The binder covers a mixed surface on a bacterial nucleotidyltransferase domain-containing protein: an arginine-bearing loop, a largely hydrophobic loop containing proline and tryptophan, and a helix lined with tyrosines and acidic residues.

Target sequence: MKRIEDIDTGLKPQVIAAIRGVLLEYPEIESAILYGSRATGQWRRASDIDLTLTGKSLTYARLCEIDYELDELLLPWKIDLSILHQIKNPELVRRIEIDGVLLYEAHTKDETVTPSVSGNTS

Starting binder, 89 residues: NRLEKKMAERKDDPKWRELEKLYKALKKDPTSENLERFKDLAKEIADELPEEEFEEFFEDFAEVRREHMRGERELKKKALEKIDEKLAQ

Modelled complex:
Amino acid sequence: MKRIEDIDTGLKPQVIAAIRGVLLEYPEIESAILYGSRATGQWRRASDIDLTLTGKSLTYARLCEIDYELDELLLPWKIDLSILHQIKNPELVRRIEIDGVLLYEAHTKDETVTPSVSGNTS
Amino acid sequence: NRLEKKMAERKDDPKWRELEKLYKALKKDPTSENLERFKDLAKEIADELPEEEFEEFFEDFAEVRREHMRGERELKKKALEKIDEKLAQ
Repeated sequence: MKRIEDIDTGLKPQVIAAIRGVLLEYPEIESAILYGSRATGQWRRASDIDLTLTGKSLTYARLCEIDYELDELLLPWKIDLSILHQIKNPELVRRIEIDGVLLYEAHTKDETVTPSVSGNTS
Repeated sequence: NRLEKKMAERKDDPKWRELEKLYKALKKDPTSENLERFKDLAKEIADELPEEEFEEFFEDFAEVRREHMRGERELKKKALEKIDEKLAQ
């Protein structure tokens, strides 16, 4: 699956970081996959953010909590949030598998720490 | 407010006149259907704006959505409180 860094989603890095910051708070989330127009490069500036979560422990109640926290970011885009294994349309699931972009993946913090944000390549 | 001023300045444009109509309908009757109609047209207009104007307009649009969502949450919370009062005897 492509990673968010490999494509132009039309979203600034701080928007991606803000979304990741919310998702980090929920250990039930194994990954978050961007799909739709922003994942295929067919986005417009006002396009929604289509996001689906993976994690076998995710429930609808937890999805609602996550949705509330994302809304509290006060981002101007609508985030269309779902749980991947609850999507009934098999063609959509296949498209997510082919075109989906990994926005977030849960990592163990006890192995490696991301280098500082000041990477100094320039 | 800033959005109302923008709509007033653009009344010669049919899309902006329609946006103002949907905005007034939403303010008078804040249903999810009215928000969706307003949202769809606002996004179409936003895509047509110069980049400098897009950011300000899209933020104004986002505030309309946020205010509507806050109102919905408040109504839902009050409805649940009334149900709990009935169940508490």

All structures and binding effects described here are computed predictions, not measurements. Each step makes substitutions in the parent, the best design so far, and is compared with it.

## Step 1: D47N+F61Y

Q: The binder's D47, in helix 3, rests on target R44 and hydrogen-bonds to R45 and A46, while F61, in helix 4, grazes target P76. Does D47N+F61Y bind more tightly or more loosely?

A: More tightly, by prediction, and it becomes the parent. N47 keeps those hydrogen bonds and adds packing on target A46; Y61 still only grazes P76. A neutral amide may suit the loop's backbone, but neither substitution is tested alone.

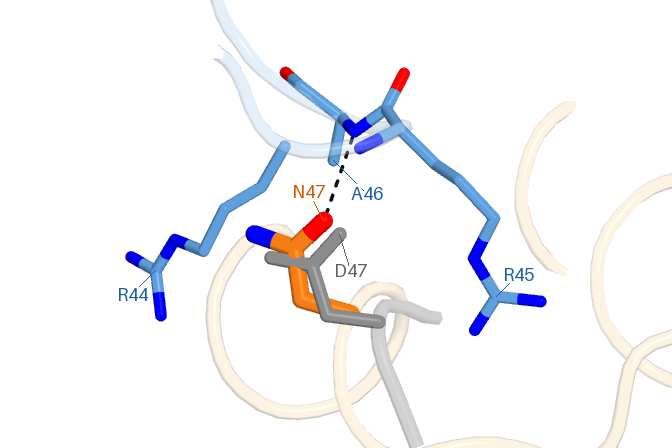
D47N beside target R44, R45 and A46, with the old side chain gray, the new one orange and target residues blue. Dashes in these pictures mark polar contacts in a single prediction; the text goes by what most predictions agree on, which may be fewer bonds.

## Step 2: A46K

Q: The binder's A46, in helix 3, hydrogen-bonds through its backbone to target R45. Would A46K compromise the hold?

A: Yes, severely, the prediction says. The variant has no reliable placement on the target. A long, positive lysine probably finds little room or welcome beside an arginine.

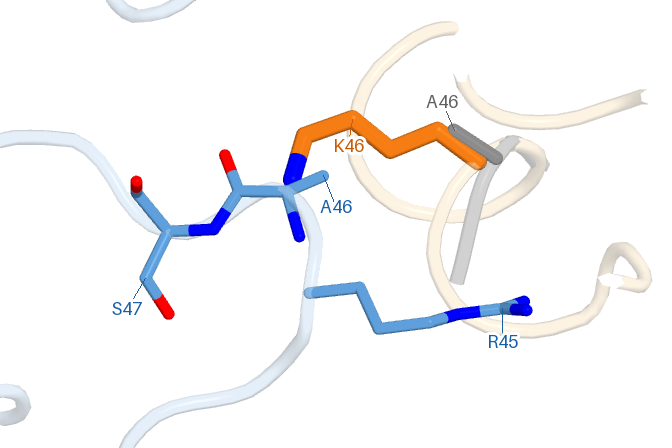
A46K overlaid on the parent's pose, near target R45, A46 and S47.

## Step 3: F58D

Q: The binder's F58, in helix 4, lies against target A46, P76 and W77. Is F58D favourable?

A: No, it is predicted to be highly unfavourable, and no convincing complex emerges. Aspartate presumably puts a charge into a hydrophobic patch that the ring had covered.

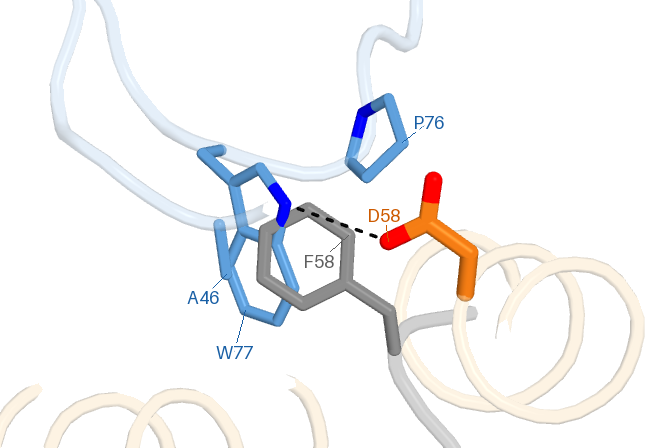
F58D with target A46, P76 and W77.

## Step 4: L80A

Q: The binder's L80, in helix 4, has no consistent contact with the target. Does L80A improve on the parent?

A: Yes, predicted binding improves, and L80A is carried forward. A80 and I83 now pack on target Y60, and D84 meets target T59 and hydrogen-bonds to Y60's backbone, although the binder's R73 loses its salt bridge to D71. The smaller side chain probably lets this end of the helix settle closer.

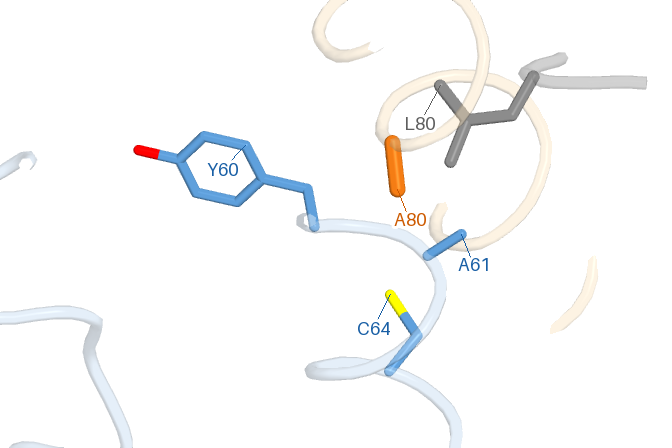
L80A near target Y60, A61 and C64, with the old binder overlaid on the new pose.

## Step 5: F58W

Q: With the binder's F58 still on target A46, P76 and W77, does F58W tighten or loosen binding?

A: It loosens modelled binding greatly. W58 touches the same residues, but the binder's R65 loses its hydrogen bond to the backbone of target P76. The larger ring may prop the helix away from the loop.

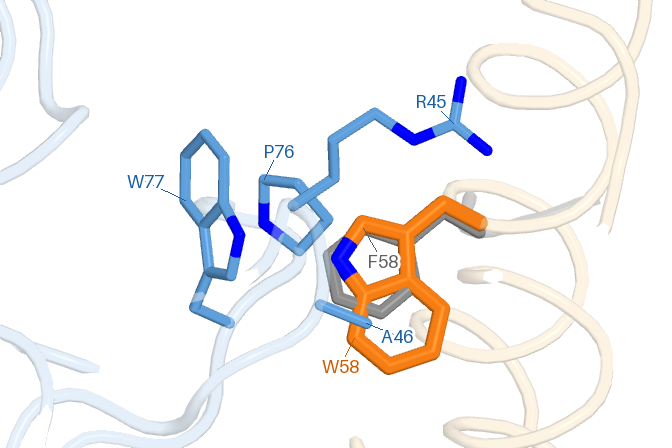
F58W with target R45, A46, P76 and W77.

## Step 6: A46S

Q: Would A46S, at the binder alanine whose backbone bonds to target R45, compromise the hold?

A: Yes, the predicted hold weakens. S46 keeps that bond and L87 reaches target Q86, but the binder's N47 loses its own backbone bond to R45. Even a small polar addition may unsettle this end of helix 3.

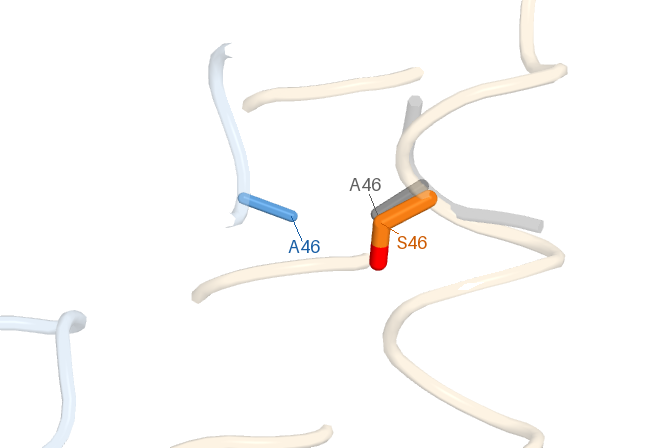
The binder's A46S beside the target's A46.

## Step 7: A62E

Q: The binder's A62, in helix 4, sits against target P76. Is A62E a favourable change?

A: No, it is strongly unfavourable in the prediction, which finds no dependable binding position. Glutamate is probably too large and too charged for a close fit against proline.

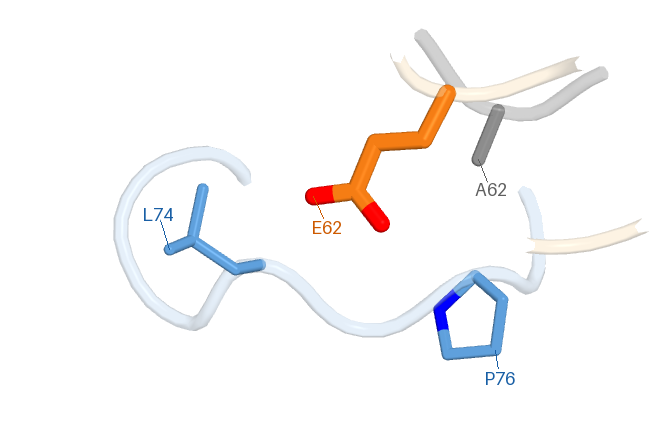
A62E overlaid on the parent's pose, near target L74 and P76.

## Step 8: N47R+R66H

Q: The binder's N47 grips target R44, R45 and A46, and R66, in helix 4, leans on target D71 and L74. Does N47R+R66H improve binding?

A: No, computed binding declines sharply, leaving the placement uncertain. R47 could be repelled by the target's arginines, and H66 could be too short; their effects cannot be separated.

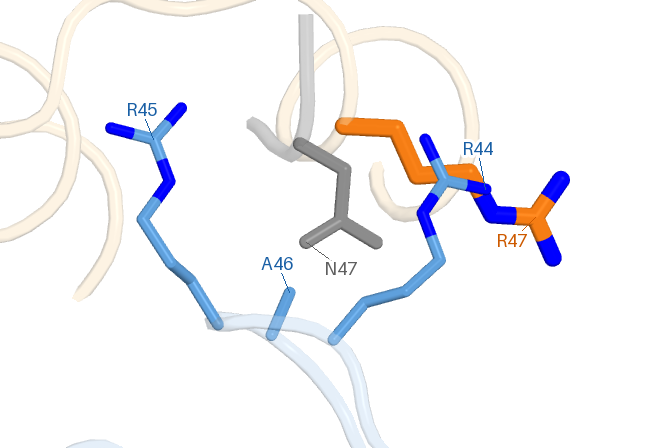
N47R overlaid on the parent's pose, near target R44, R45 and A46.

## Step 9: R66F+K77A

Q: In helix 4, the binder's R66 contacts target D71 and L74, and K77 brushes C64. Is R66F+K77A a tighter or looser binder?

A: Much looser, as modelled. F66 retains only L74, A77 makes no lasting contact, and the binder's I83 and D84 let go of target Y60 and T59. Either substitution might shift the helix.

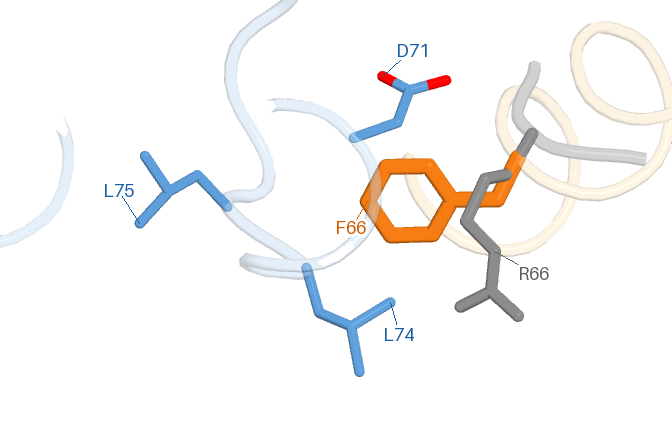
R66F with target D71, L74 and L75.

## Step 10: K39M

Q: The binder's K39, in helix 3, only just reaches target K78. Would K39M compromise the hold?

A: Unlikely; the predicted hold tightens, and this becomes the parent. M39 packs against K78. Methionine probably removes repulsion between like charges while offering a nonpolar surface to the lysine's hydrocarbon stem.

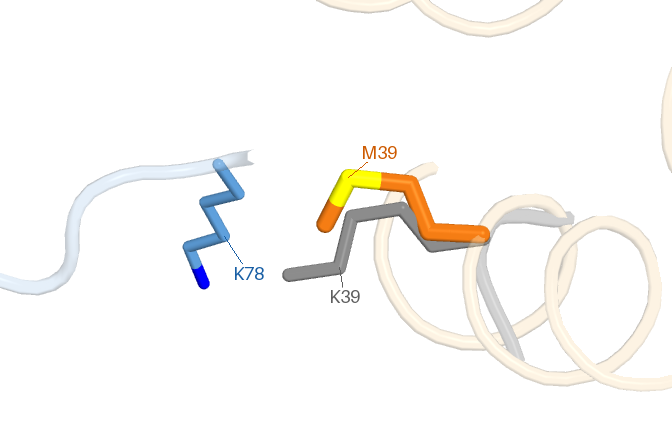
K39M beside target K78.

## Step 11: L49D

Q: The binder's L49, in the loop between helices 3 and 4, makes a backbone hydrogen bond to target R45. Is L49D favourable?

A: No, it is predicted to be very unfavourable. Both D49 and N47 lack the parent's backbone bonds to R45. The binder's F54 gains target A46, P76 and W77, but F58 leaves W77 and M39 leaves K78. Leucine's hydrophobic side chain may hold the binder's loop in shape.

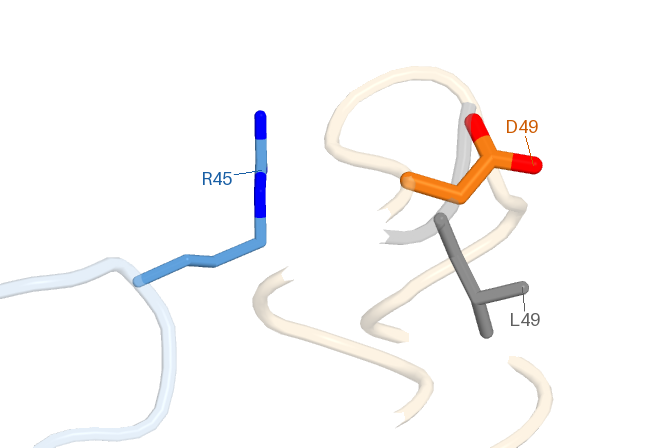
L49D beside target R45.

## Step 12: L49I+K77L

Q: The binder's L49 bonds to target R45, and K77 skims C64. Does L49I+K77L improve on the parent?

A: No, predicted binding is on a par, so the parent stays. I49 keeps the backbone bond and L77 packs on target A61, while N47 loses its backbone bond to R45. Isoleucine plausibly supports the loop much as leucine does, though the two substitutions could offset each other.

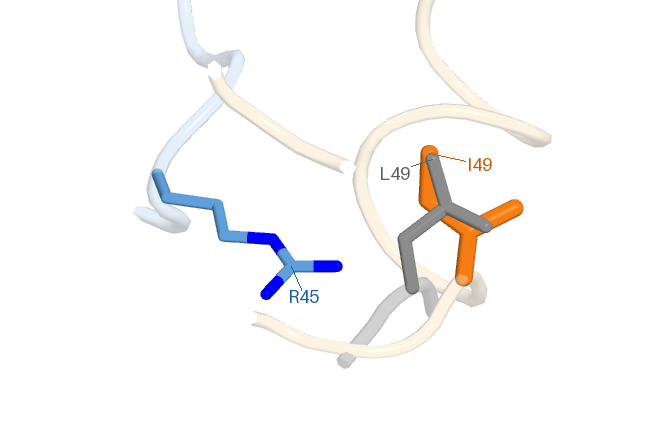
L49I beside target R45.

## Step 13: Y61W+A80P

Q: The binder's Y61 lightly touches target D48, P76 and K78, and A80 rests on Y60. Does Y61W+A80P bind more tightly or more loosely?

A: Far more loosely, by prediction. W61 packs on target A46, but P80 and I83 are off Y60, and the binder's M39 and R65 lose contacts with K78 and P76. Proline may kink helix 4, although the bulkier W61 could also contribute.

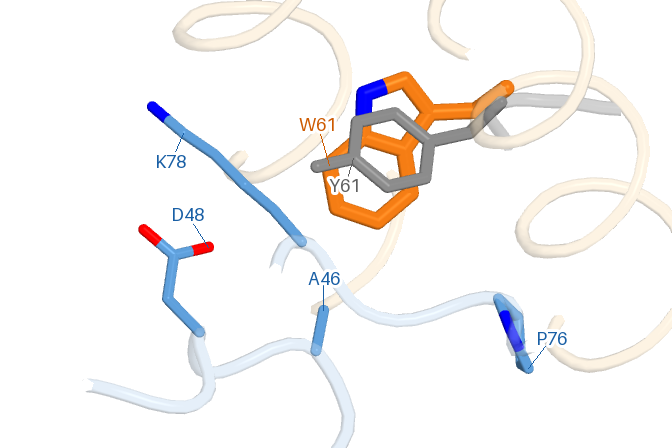
Y61W with target A46, D48, P76 and K78.

## Step 14: K43Y+F54W

Q: The binder's K43, in helix 3, packs on target A46 and forms a salt bridge with D48; F54, in helix 4, lies on R45. Would K43Y+F54W compromise the hold?

A: Yes, badly, according to the prediction, which cannot place the binder with confidence. Tyrosine cannot form the salt bridge, and either ring may crowd the target's loop.

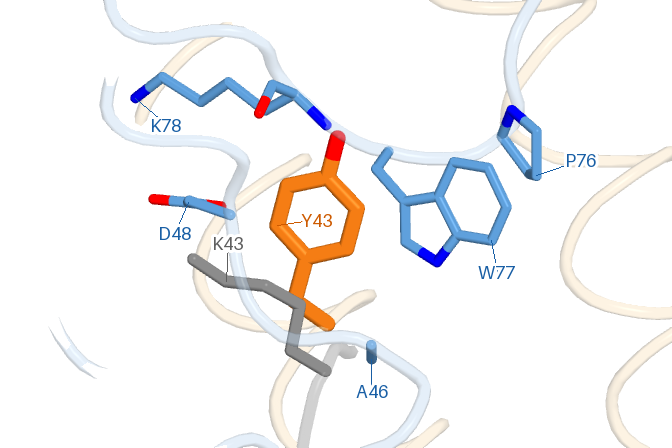
K43Y with target A46, D48, P76, W77 and K78.

## Step 15: K43R

Q: Is K43R favourable, given the binder lysine's contacts with target A46 and D48?

A: No, the predicted loss is large. R43 keeps both contacts, yet M39 leaves target K78, and the binder's R65 trades its backbone partners L75 and P76 for a salt bridge with D71. Charge alone seems insufficient; arginine's broader tip may displace its neighbours.

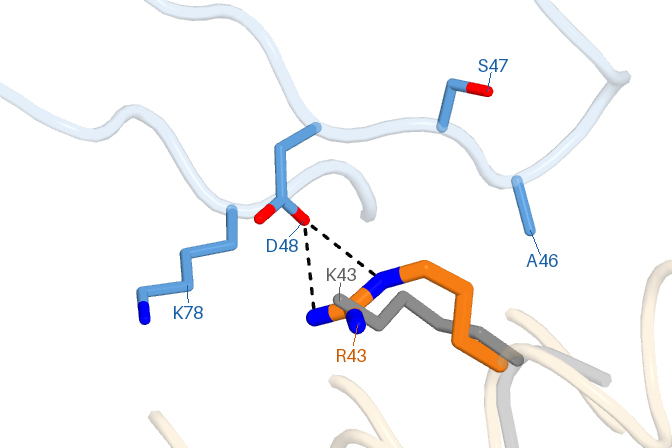
K43R with target A46, S47, D48 and K78.

## Step 16: N47E

Q: The binder's N47 packs on target R44 and A46 and hydrogen-bonds to R45 and A46. Does N47E improve binding?

A: No, computed binding is about level, and the parent stays. E47 preserves the hydrogen bonds and adds a salt bridge with target R45. The cost of stripping water from the charges may cancel that gain.

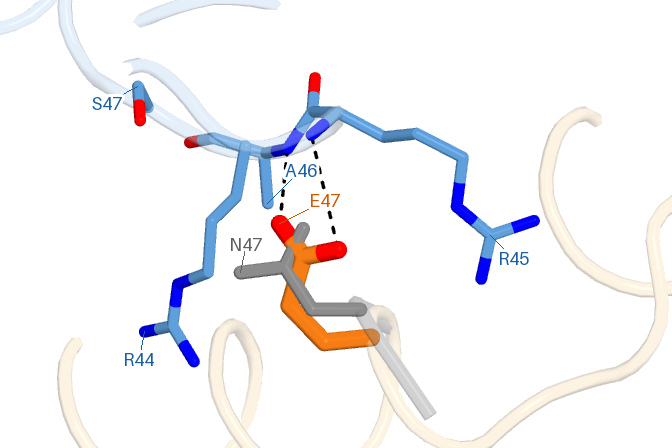
N47E with target R44, R45, A46 and S47.

## Step 17: R66E+D84N

Q: The binder's R66 hydrogen-bonds to the backbone of target L74 and L75, and D84 to that of Y60 and A61. Is R66E+D84N tighter or looser?

A: Much looser, in the model. E66 merely packs on L74, N84 bonds to target E65 instead, and A80 leaves Y60. Glutamate cannot donate hydrogen bonds as arginine does, and asparagine lacks the negative charge that suits the start of the target's helix. Either may matter.

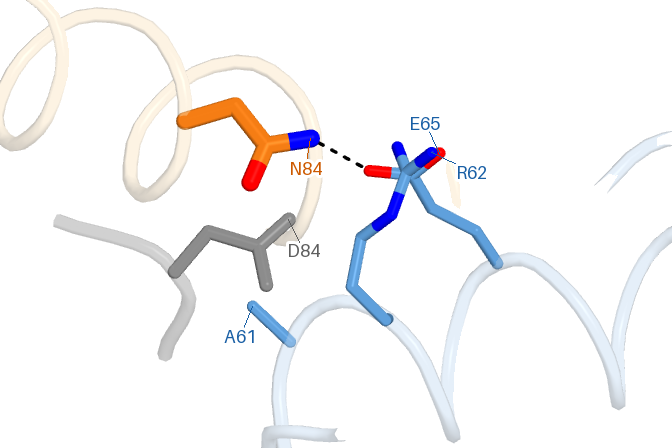
D84N near target A61, R62 and E65, with the old binder overlaid on the new pose.

## Step 18: N47E+R65D

Q: The binder's N47 holds the target's R44–A46 loop, while R65, in helix 4, hydrogen-bonds to the backbone of L75, P76 and W77 and packs on K78. Would N47E+R65D compromise the hold?

A: Yes, the predicted hold weakens. E47 forms a salt bridge with target R45, and D65 with K78, but the bonds to L75, P76 and W77 vanish. Since N47E alone is neutral, R65D is the likely cause.

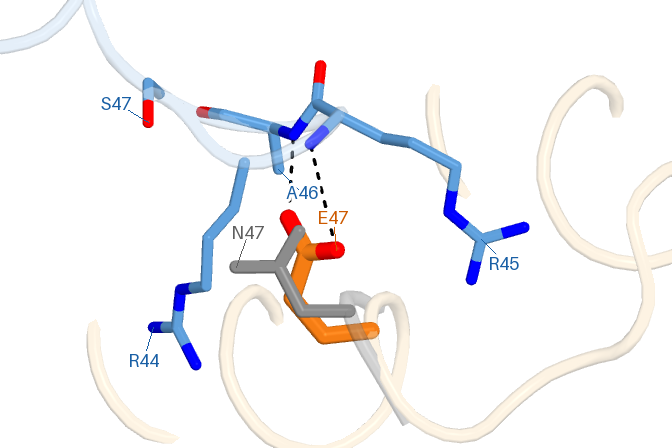
N47E, from the double substitution, with target R44, R45, A46 and S47.

## Step 19: R65D+R73K

Q: The binder's R65 bonds to the target's L75–W77 backbone, and R73, in helix 4, packs on and hydrogen-bonds to Y68. Is R65D+R73K favourable?

A: No, it is predicted to be strongly unfavourable. D65 hardly reaches target K78, K73 turns to salt bridges with D67 and D71, and A80 and I83 leave Y60. The new charge pairs apparently cannot replace what the arginines provide.

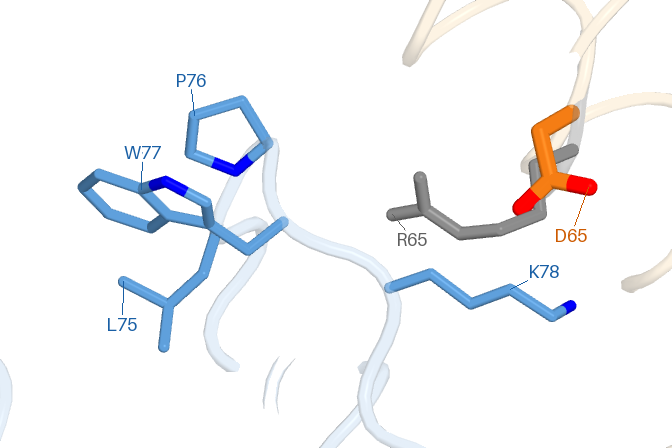
R65D with target L75, P76, W77 and K78.

## The resulting design

The best design comes from step 10 and carries K39M+D47N+F61Y+L80A. It is predicted to bind far better than the start, with a confidently modelled interface.

Final binder: NRLEKKMAERKDDPKWRELEKLYKALKKDPTSENLERFMDLAKEIANELPEEEFEEFFEDYAEVRREHMRGERELKKKAAEKIDEKLAQ

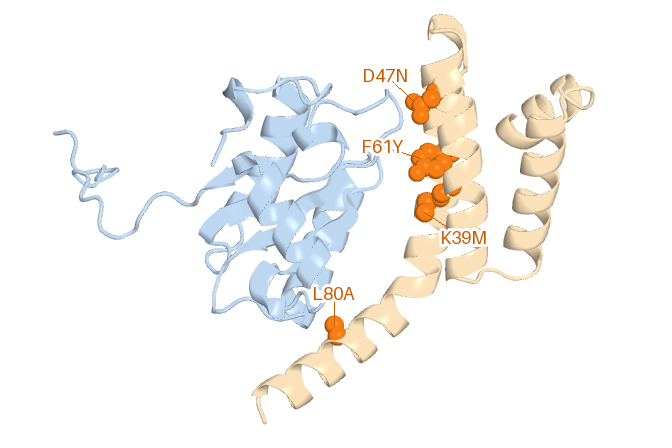
The final complex, with the target pale blue, the binder pale orange and side chains that differ from the start as orange spheres.

## What this target wants

At the target's R44–D48 loop, the predictions favor binder lysine at 43, alanine at 46, a hydrogen-bonding asparagine or glutamate at 47, and a hydrophobic residue such as leucine at 49.

At the target's L74–K78 loop, they favor binder phenylalanine at 58, alanine at 62 and uncharged methionine at 39. Arginines at 65 and 66 supply hydrogen bonds to the target's backbone, though position 66 is only tested alongside other substitutions.

Along the target's helix, they favor a small alanine at binder position 80, which appears to let I83 and D84 reach Y60. The binder's R73 holds Y68.

The predictions argue against charge at binder positions 46, 49, 58 and 62, against larger look-alikes at 43 and 58, and against trading hydrogen bonds to the target's backbone for salt bridges.